# Side-chain replacements in a nanobody against a Corallococcus DUF3293 protein

The target was a DUF3293 domain-containing protein from Corallococcus.

Target sequence: MRDARRTTLHAAFKATGYVVRPHPLVGGRKHVLRVDALHPDLDAALAAHGFTTWAFLTAWNPRAHSRPLRTNARLQRRLLTLLEAQGHPSVSAVGVAEDRRWFEESLFVPGLSRDEALRMGHLFDQEAVLWGAVGGAAELVMCREPARS

Starting nanobody, numbered sequentially along the chain: EVQLVESGGGLVQPGGSLRLSCAASGRTFSDYTTGWYRQAPGKGRELVAGINKSGDIAGYADSVKGRFTISRDNAKNTLYLQMNSLRPEDTAVYYCAFGYSGRSLDDPDAWEYWGQGTLVTVSS

Folding the sequences together gives this model.
């Protein structure tokens, strides 16, 4: 029997706009990413800088439970610090619900591999991360599927 | 360590306009999503609008969409609500809200800080 909470979360993630703010590493313009979509302008900008992969992730609200803002800020600083220590640049980003009734501060990380993105998602107890190969469709990668392994 | 002071409320006729302001003290205003809520007599608090920290993404309650505009000026640490085409059902105490934690904007528990409110009365 399917987990109704997981099905609801998956649908919400697919409906989400993943907004990457203007930055030189992404061609100096805003991008709105979507699960299962191609993003040719983003791909071209990333390729021009030699990147082959990317991730969109956050440390906010582990396990999809609301946390105090100070807790979320601390978790996001830890994520930034870990990415910097591993030599990964990051670009300011935000997840936005289709009805615009939900925002979640996030990071776009050029050059992050799928395994690295999953590891960060596990470390910060995230339900999912968004990942892609340059030239490929954006993939929603579920981090919390222990019953399937 | 964040204080929020609303202003701009008052009595206005139906069809009129008001602009509410929320002055924030503290050095962290620009780090947070902010919003407006309202509470009519005998009702719970309800979302009016929310705006992300950069000011480029906003969400609105259906009842005010197209009539109200949320904006912010991070250099002045000020949140605004432009209210046009006001109706008697818009009568409420309006609160600014700060410190959004990433739950639904509609959830009052998603917000850590609240102003004291400013009364808007829409009446003939």

Every structure and outcome here was computed from models of the binding interface, not measured.

## Round 1: A58S+Y100T

Binder Ala58 in CDR2 grazed target Arg100 and Phe103, while Tyr100 in CDR3 lay against that phenylalanine and hydrogen-bonded to its backbone. Replacing both left predicted binding about the same, so the starting design remained the template. Ser58 bonded through its backbone to target Arg100, and Thr100 met target Leu69. These gains may have offset losses that included binder Lys53's salt bridge to target Glu105.

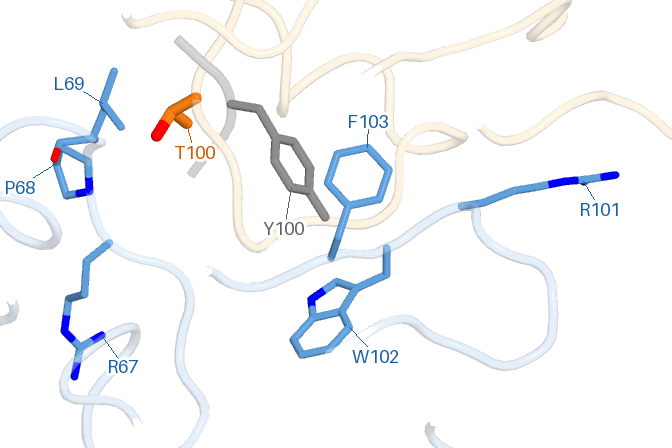
Y100T, with the old side chain gray, the new one orange and target residues, including Leu69 and Phe103, blue. Only one of the repeated predictions is pictured each time, with dashes for its possible hydrogen bonds; some don't hold up in repeat predictions, and the text doesn't count them.

## Round 2: D56N+A58L

Binder Asp56, salt-bridged to target Arg21, became asparagine, and the lightly engaged Ala58 became leucine. The variant was predicted to bind far more weakly. It had no reliable pose, so the lost charge and crowding at position 58 were both only possible explanations.

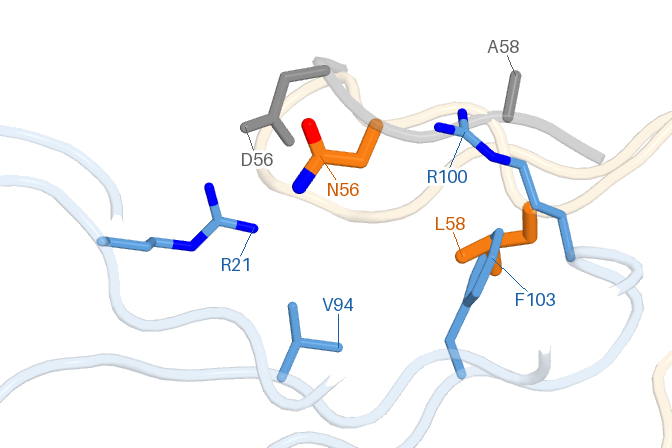
D56N+A58L laid onto the template's pose, near target Arg21, Val94, Arg100 and Phe103.

## Round 3: Y100R

Arginine replaced the binder tyrosine that rested on target Phe103. Modelled binding was essentially unchanged. The arginine lay against target Leu69 and paired with it backbone to backbone, apparently an even trade. Binder Ala58 also gained the backbone bond to target Arg100, so that bond needed no new side chain at 58.

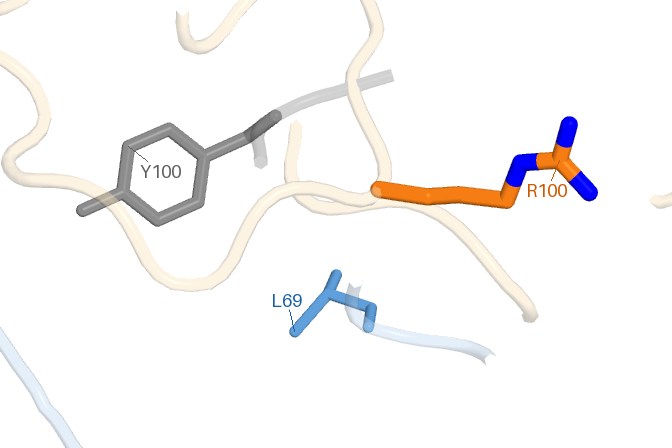
Y100R beside target Leu69, with the old binder laid onto the new pose.

## Round 4: S54L

Ser54 in CDR2 hydrogen-bonded to target Arg21. With leucine there, the nanobody was predicted to bind about as tightly as the template. Leu54 leaned on the same arginine, suggesting that nonpolar contact could stand in for the hydrogen bond.

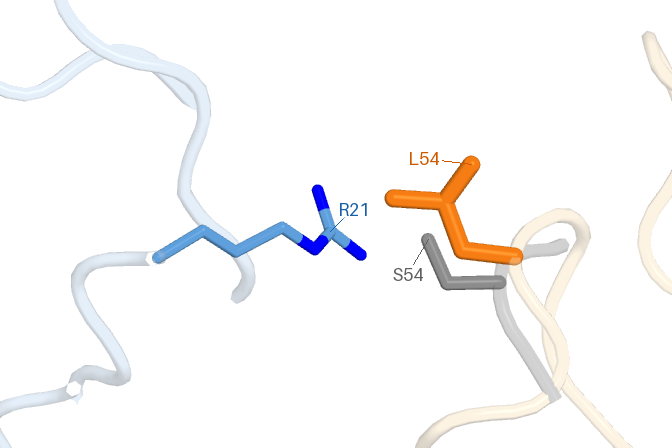
S54L next to target Arg21.

## Round 5: A58F+S101A

Binder Ala58, at the fringe of target Arg100 and Phe103, became phenylalanine. Alanine replaced binder Ser101, which bonded to target Ser66 and, through its backbone, to Asn61 and Asn72. Much weaker binding was predicted, and the nanobody could not be placed with confidence. Bulk at 58 was again a suspect, though inseparable from the lost hydroxyl.

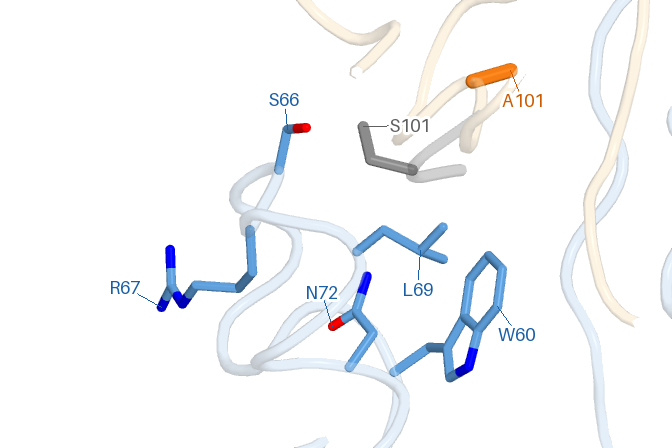
S101A laid onto the template's pose, among target Trp60, Ser66, Leu69 and Asn72.

## Round 6: A58T+Y100W

Threonine and tryptophan replaced binder Ala58 and Tyr100, both neighbours of target Phe103. Computed binding held level. Thr58 made the backbone bond to target Arg100, and Trp100 covered target Trp102 and Phe103. Binder Ser101 lost its bonds to target Asn61 and Asn72, perhaps cancelling the benefit of broader aromatic contact.

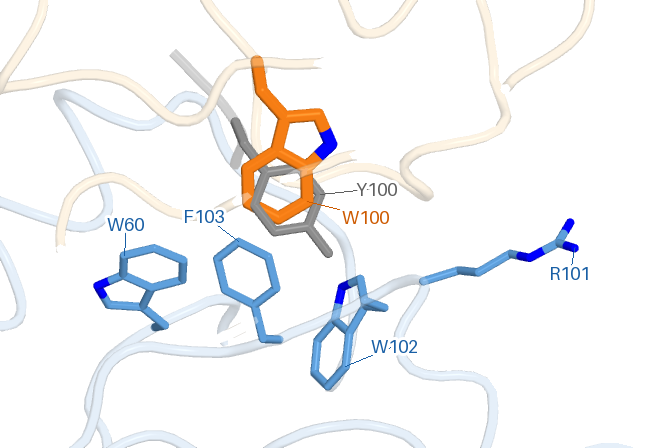
Y100W with target Trp60, Arg101, Trp102 and Phe103.

## Round 7: Y100F

This replacement removed only the hydroxyl of binder Tyr100, its link to the backbone of target Phe103. The nanobody was predicted to bind more weakly. Phe100 merely brushed target Trp60, Leu69 and Phe103, and binder Gly102 lost its bond to target Trp102. Since arginine had been tolerated, the trouble was probably a bulky ring left with neither its anchor nor a good alternative contact.

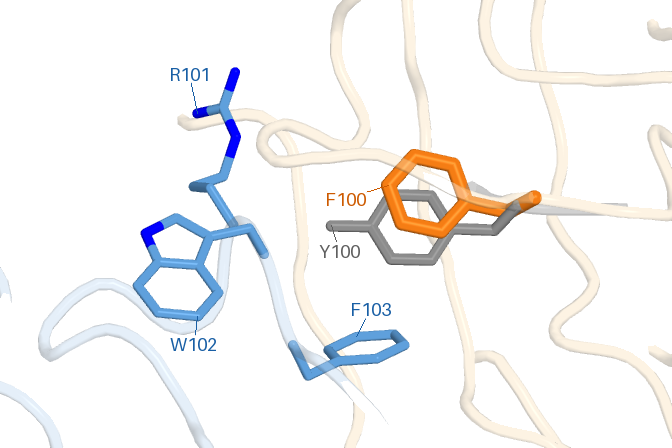
Y100F with target Arg101, Trp102 and Phe103.

## Round 8: G102M

Gly102 in CDR3, whose backbone bonded to target Trp102, became methionine. Predicted binding weakened. Met102 kept that bond and reached target Glu104, but the salt bridges from binder Lys53 to target Glu105 and binder Asp62 to target Arg101 disappeared. Making room for a side chain may have shifted the nanobody.

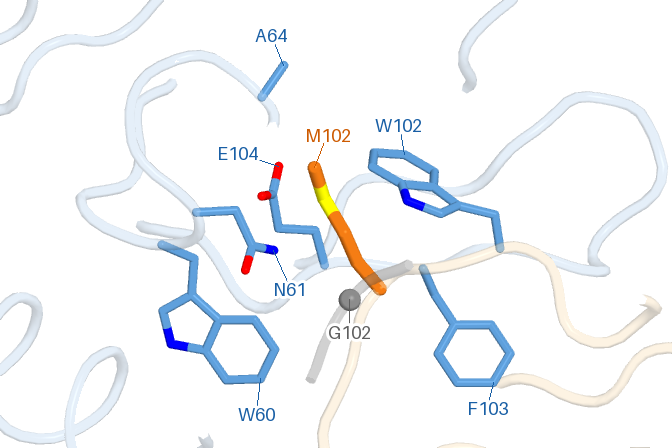
G102M amid target Trp60, Asn61, Trp102, Phe103 and Glu104.

## Round 9: Y32W+A58W

Tryptophans replaced Tyr32 in CDR1, which touched target Leu69, and binder Ala58, which skimmed target Arg100 and Phe103. This pair was expected to bind far more weakly, and no dependable pose emerged. Trp32 could have contributed, but every large residue tried at 58 had now accompanied a steep drop, pointing to limited room there.

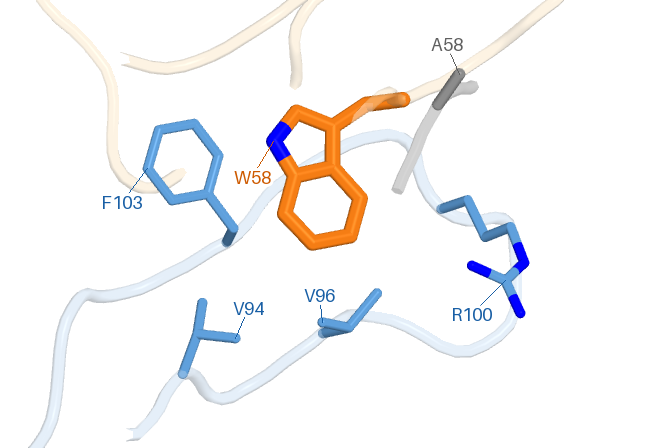
A58W near target Val94, Val96, Arg100 and Phe103.

## Round 10: R103W

Binder Arg103 lay against target Ser66. With tryptophan in its place, the model predicted weaker binding. Yet Trp103 touched target Leu9, Phe13, Ala64 and Trp102, and its backbone bonded to Ser66 and Trp102. The contacts did not readily explain the result, although polar links to target Arg21, Asn61 and Glu105 were lost elsewhere.

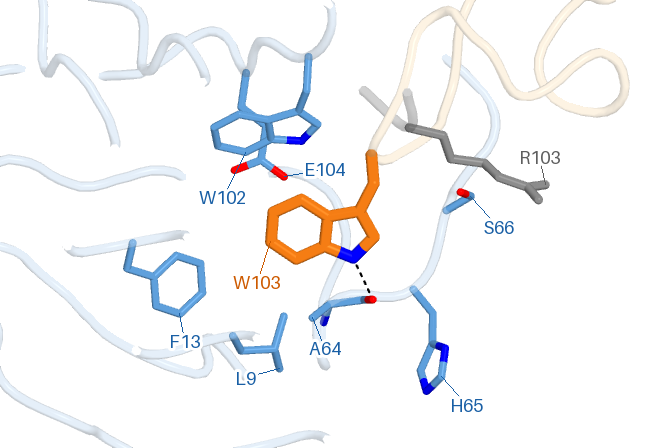
R103W among target Leu9, Phe13, Ala64, Ser66 and Trp102.

## Round 11: I51F+Y100V

Ile51 in CDR2, scarcely in contact with target Phe103, became phenylalanine, and binder Tyr100, seated on that same residue, became valine. Predicted binding fell sharply, leaving no trustworthy pose. Position 51 usually points into a nanobody's own fold, so a ring might have distorted CDR2, but neither replacement was tested alone.

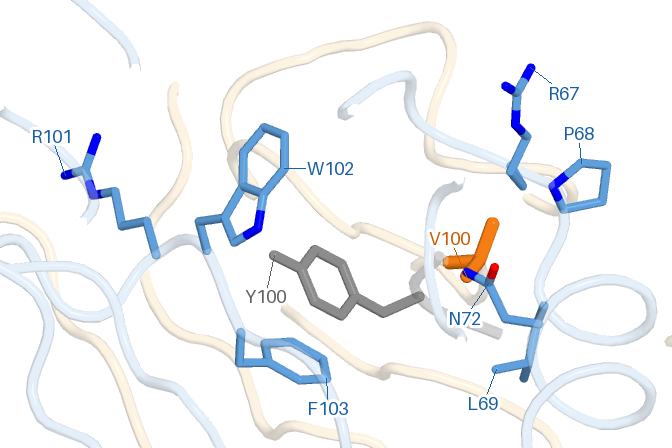
Y100V laid onto the template's pose, near target Leu69, Trp102 and Phe103.

## Round 12: T33L+Y100W

Binder Thr33 in CDR1 and Tyr100 both pressed on target Phe103. Exchanging them for leucine and tryptophan made little difference to predicted binding. Leu33 kept its partner, while Trp100 settled on target Pro68 and Leu69, with a main-chain bond to the latter. Its different placement from round 6 suggested that the indole had no single preferred site.

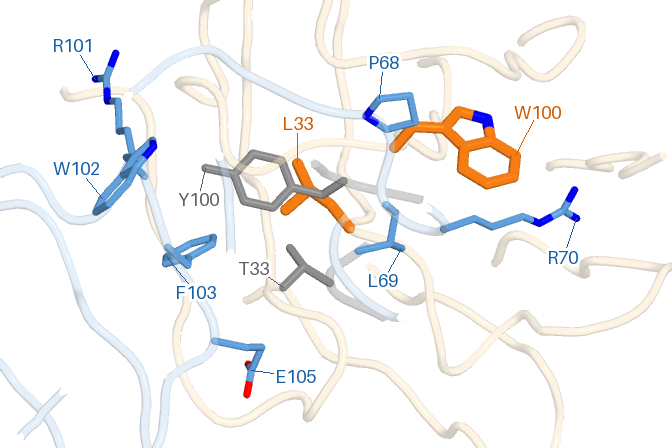
T33L+Y100W with target Pro68, Leu69, Phe103 and Glu105.

## Round 13: A58T+Y100A

Binder Ala58, in glancing contact with target Arg100 and Phe103, became threonine, and alanine replaced Tyr100, whose ring and hydroxyl engaged target Phe103. The variant was predicted to bind more tightly and became the template.

Thr58 made the backbone bond to target Arg100, binder Ile57 reached target Val94, and Ala100 only grazed target Arg67 and Leu69. Binder Ser101 gave up its bonds to target Asn61 and Asn72. Round 6 had shown similar changes with the same threonine, so alanine suited this background better than tryptophan, perhaps by letting CDR3 settle. Threonine's own contribution remained unknown.

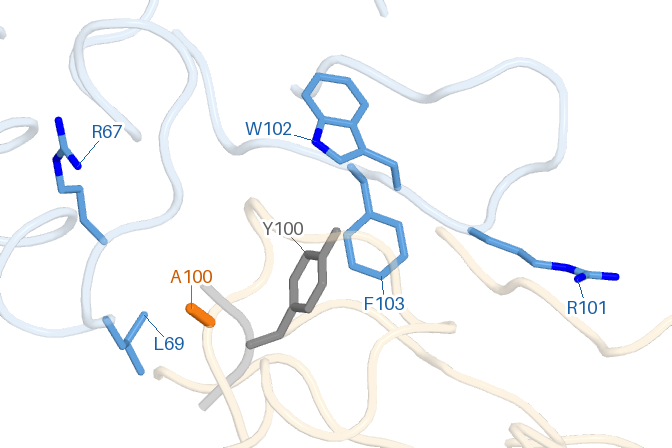
Y100A with target Arg67, Leu69 and Phe103.

## Round 14: S101E

In the new template, binder Ser101 rested on target Trp60 and Phe103. Glutamate there gave tighter predicted binding and was carried forward. Glu101 lay against Trp60, and neighbouring binder Gly102 gained a backbone bond to target Asn61. No new salt bridge appeared, so better seating of the loop seemed a likelier cause than charge pairing.

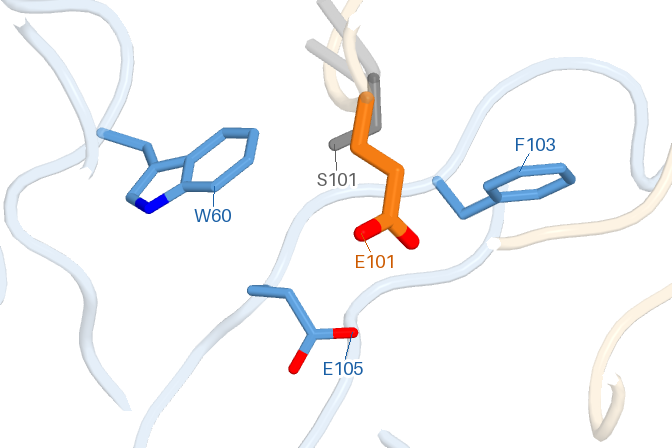
S101E beside target Trp60, Phe103 and Glu105.

## Round 15: A100Y+E101T

Binder Ala100, which had no consistent target contact, reverted to tyrosine, and Glu101, on target Trp60, became threonine. The result was predicted to bind more weakly, and the template stood. Tyr100 regained its hold on target Phe103, while Thr101 bonded to target Asn61, Ser66 and Asn72. However, binder Ile57 left target Val94 and binder Gly102 lost Asn61. The loop seemed to have returned toward its less favorable starting arrangement.

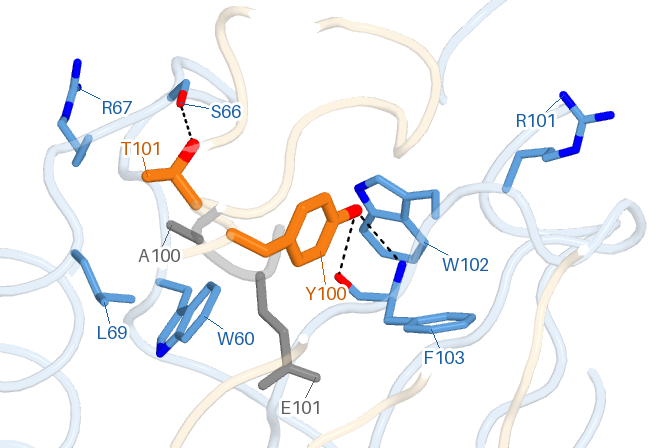
A100Y+E101T with target Trp60, Ser66, Leu69 and Phe103.

## The final design: A58T+Y100A+S101E

The best design came from round 14. It was predicted to bind far more tightly than the starting nanobody, with a confidently modelled interface.

Final sequence: EVQLVESGGGLVQPGGSLRLSCAASGRTFSDYTTGWYRQAPGKGRELVAGINKSGDITGYADSVKGRFTISRDNAKNTLYLQMNSLRPEDTAVYYCAFGAEGRSLDDPDAWEYWGQGTLVTVSS

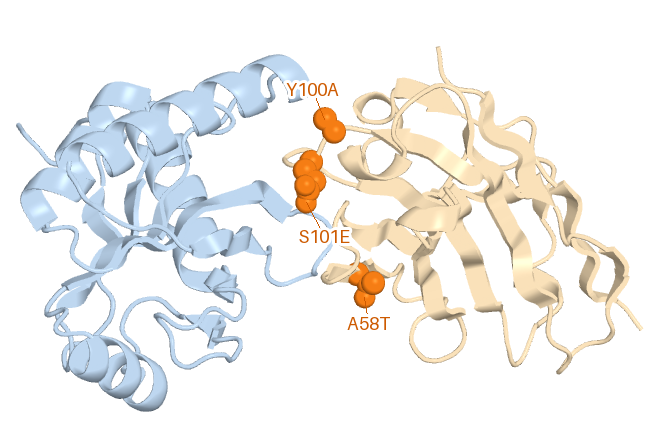
The final complex, with the target pale blue, the binder pale orange and the side chains of A58T+Y100A+S101E as orange spheres.

## What the predictions favored

The favored interface centred on target Phe103, surrounded by binder Thr33, Asn52 and the hydrophobic Ile57 and Leu105, with Ile57 also covering target Val94 and Val96. Target Arg101 was held by binder Leu47, Leu105, the Tyr60 backbone and a salt bridge from Asp106, while another binder acid, Asp56, paired with target Arg21. Most of these positions were never varied, so their importance was inferred from contacts.

In CDR3, the predictions favored a small residue at 100, glutamate at 101 against target Trp60, glycine at 102 for backbone bonds to target Asn61, Trp102 and Phe103, and arginine over tryptophan at 103. In CDR2, they favored a compact residue such as threonine at 58 and tolerated leucine at 54.

They argued against phenylalanine at binder position 100 and methionine at 102 and, from paired replacements only, against bulk at 58 or 51 and losing the charge at 56. Overall, how the loops sat appeared to matter more than how much of the target any one side chain touched.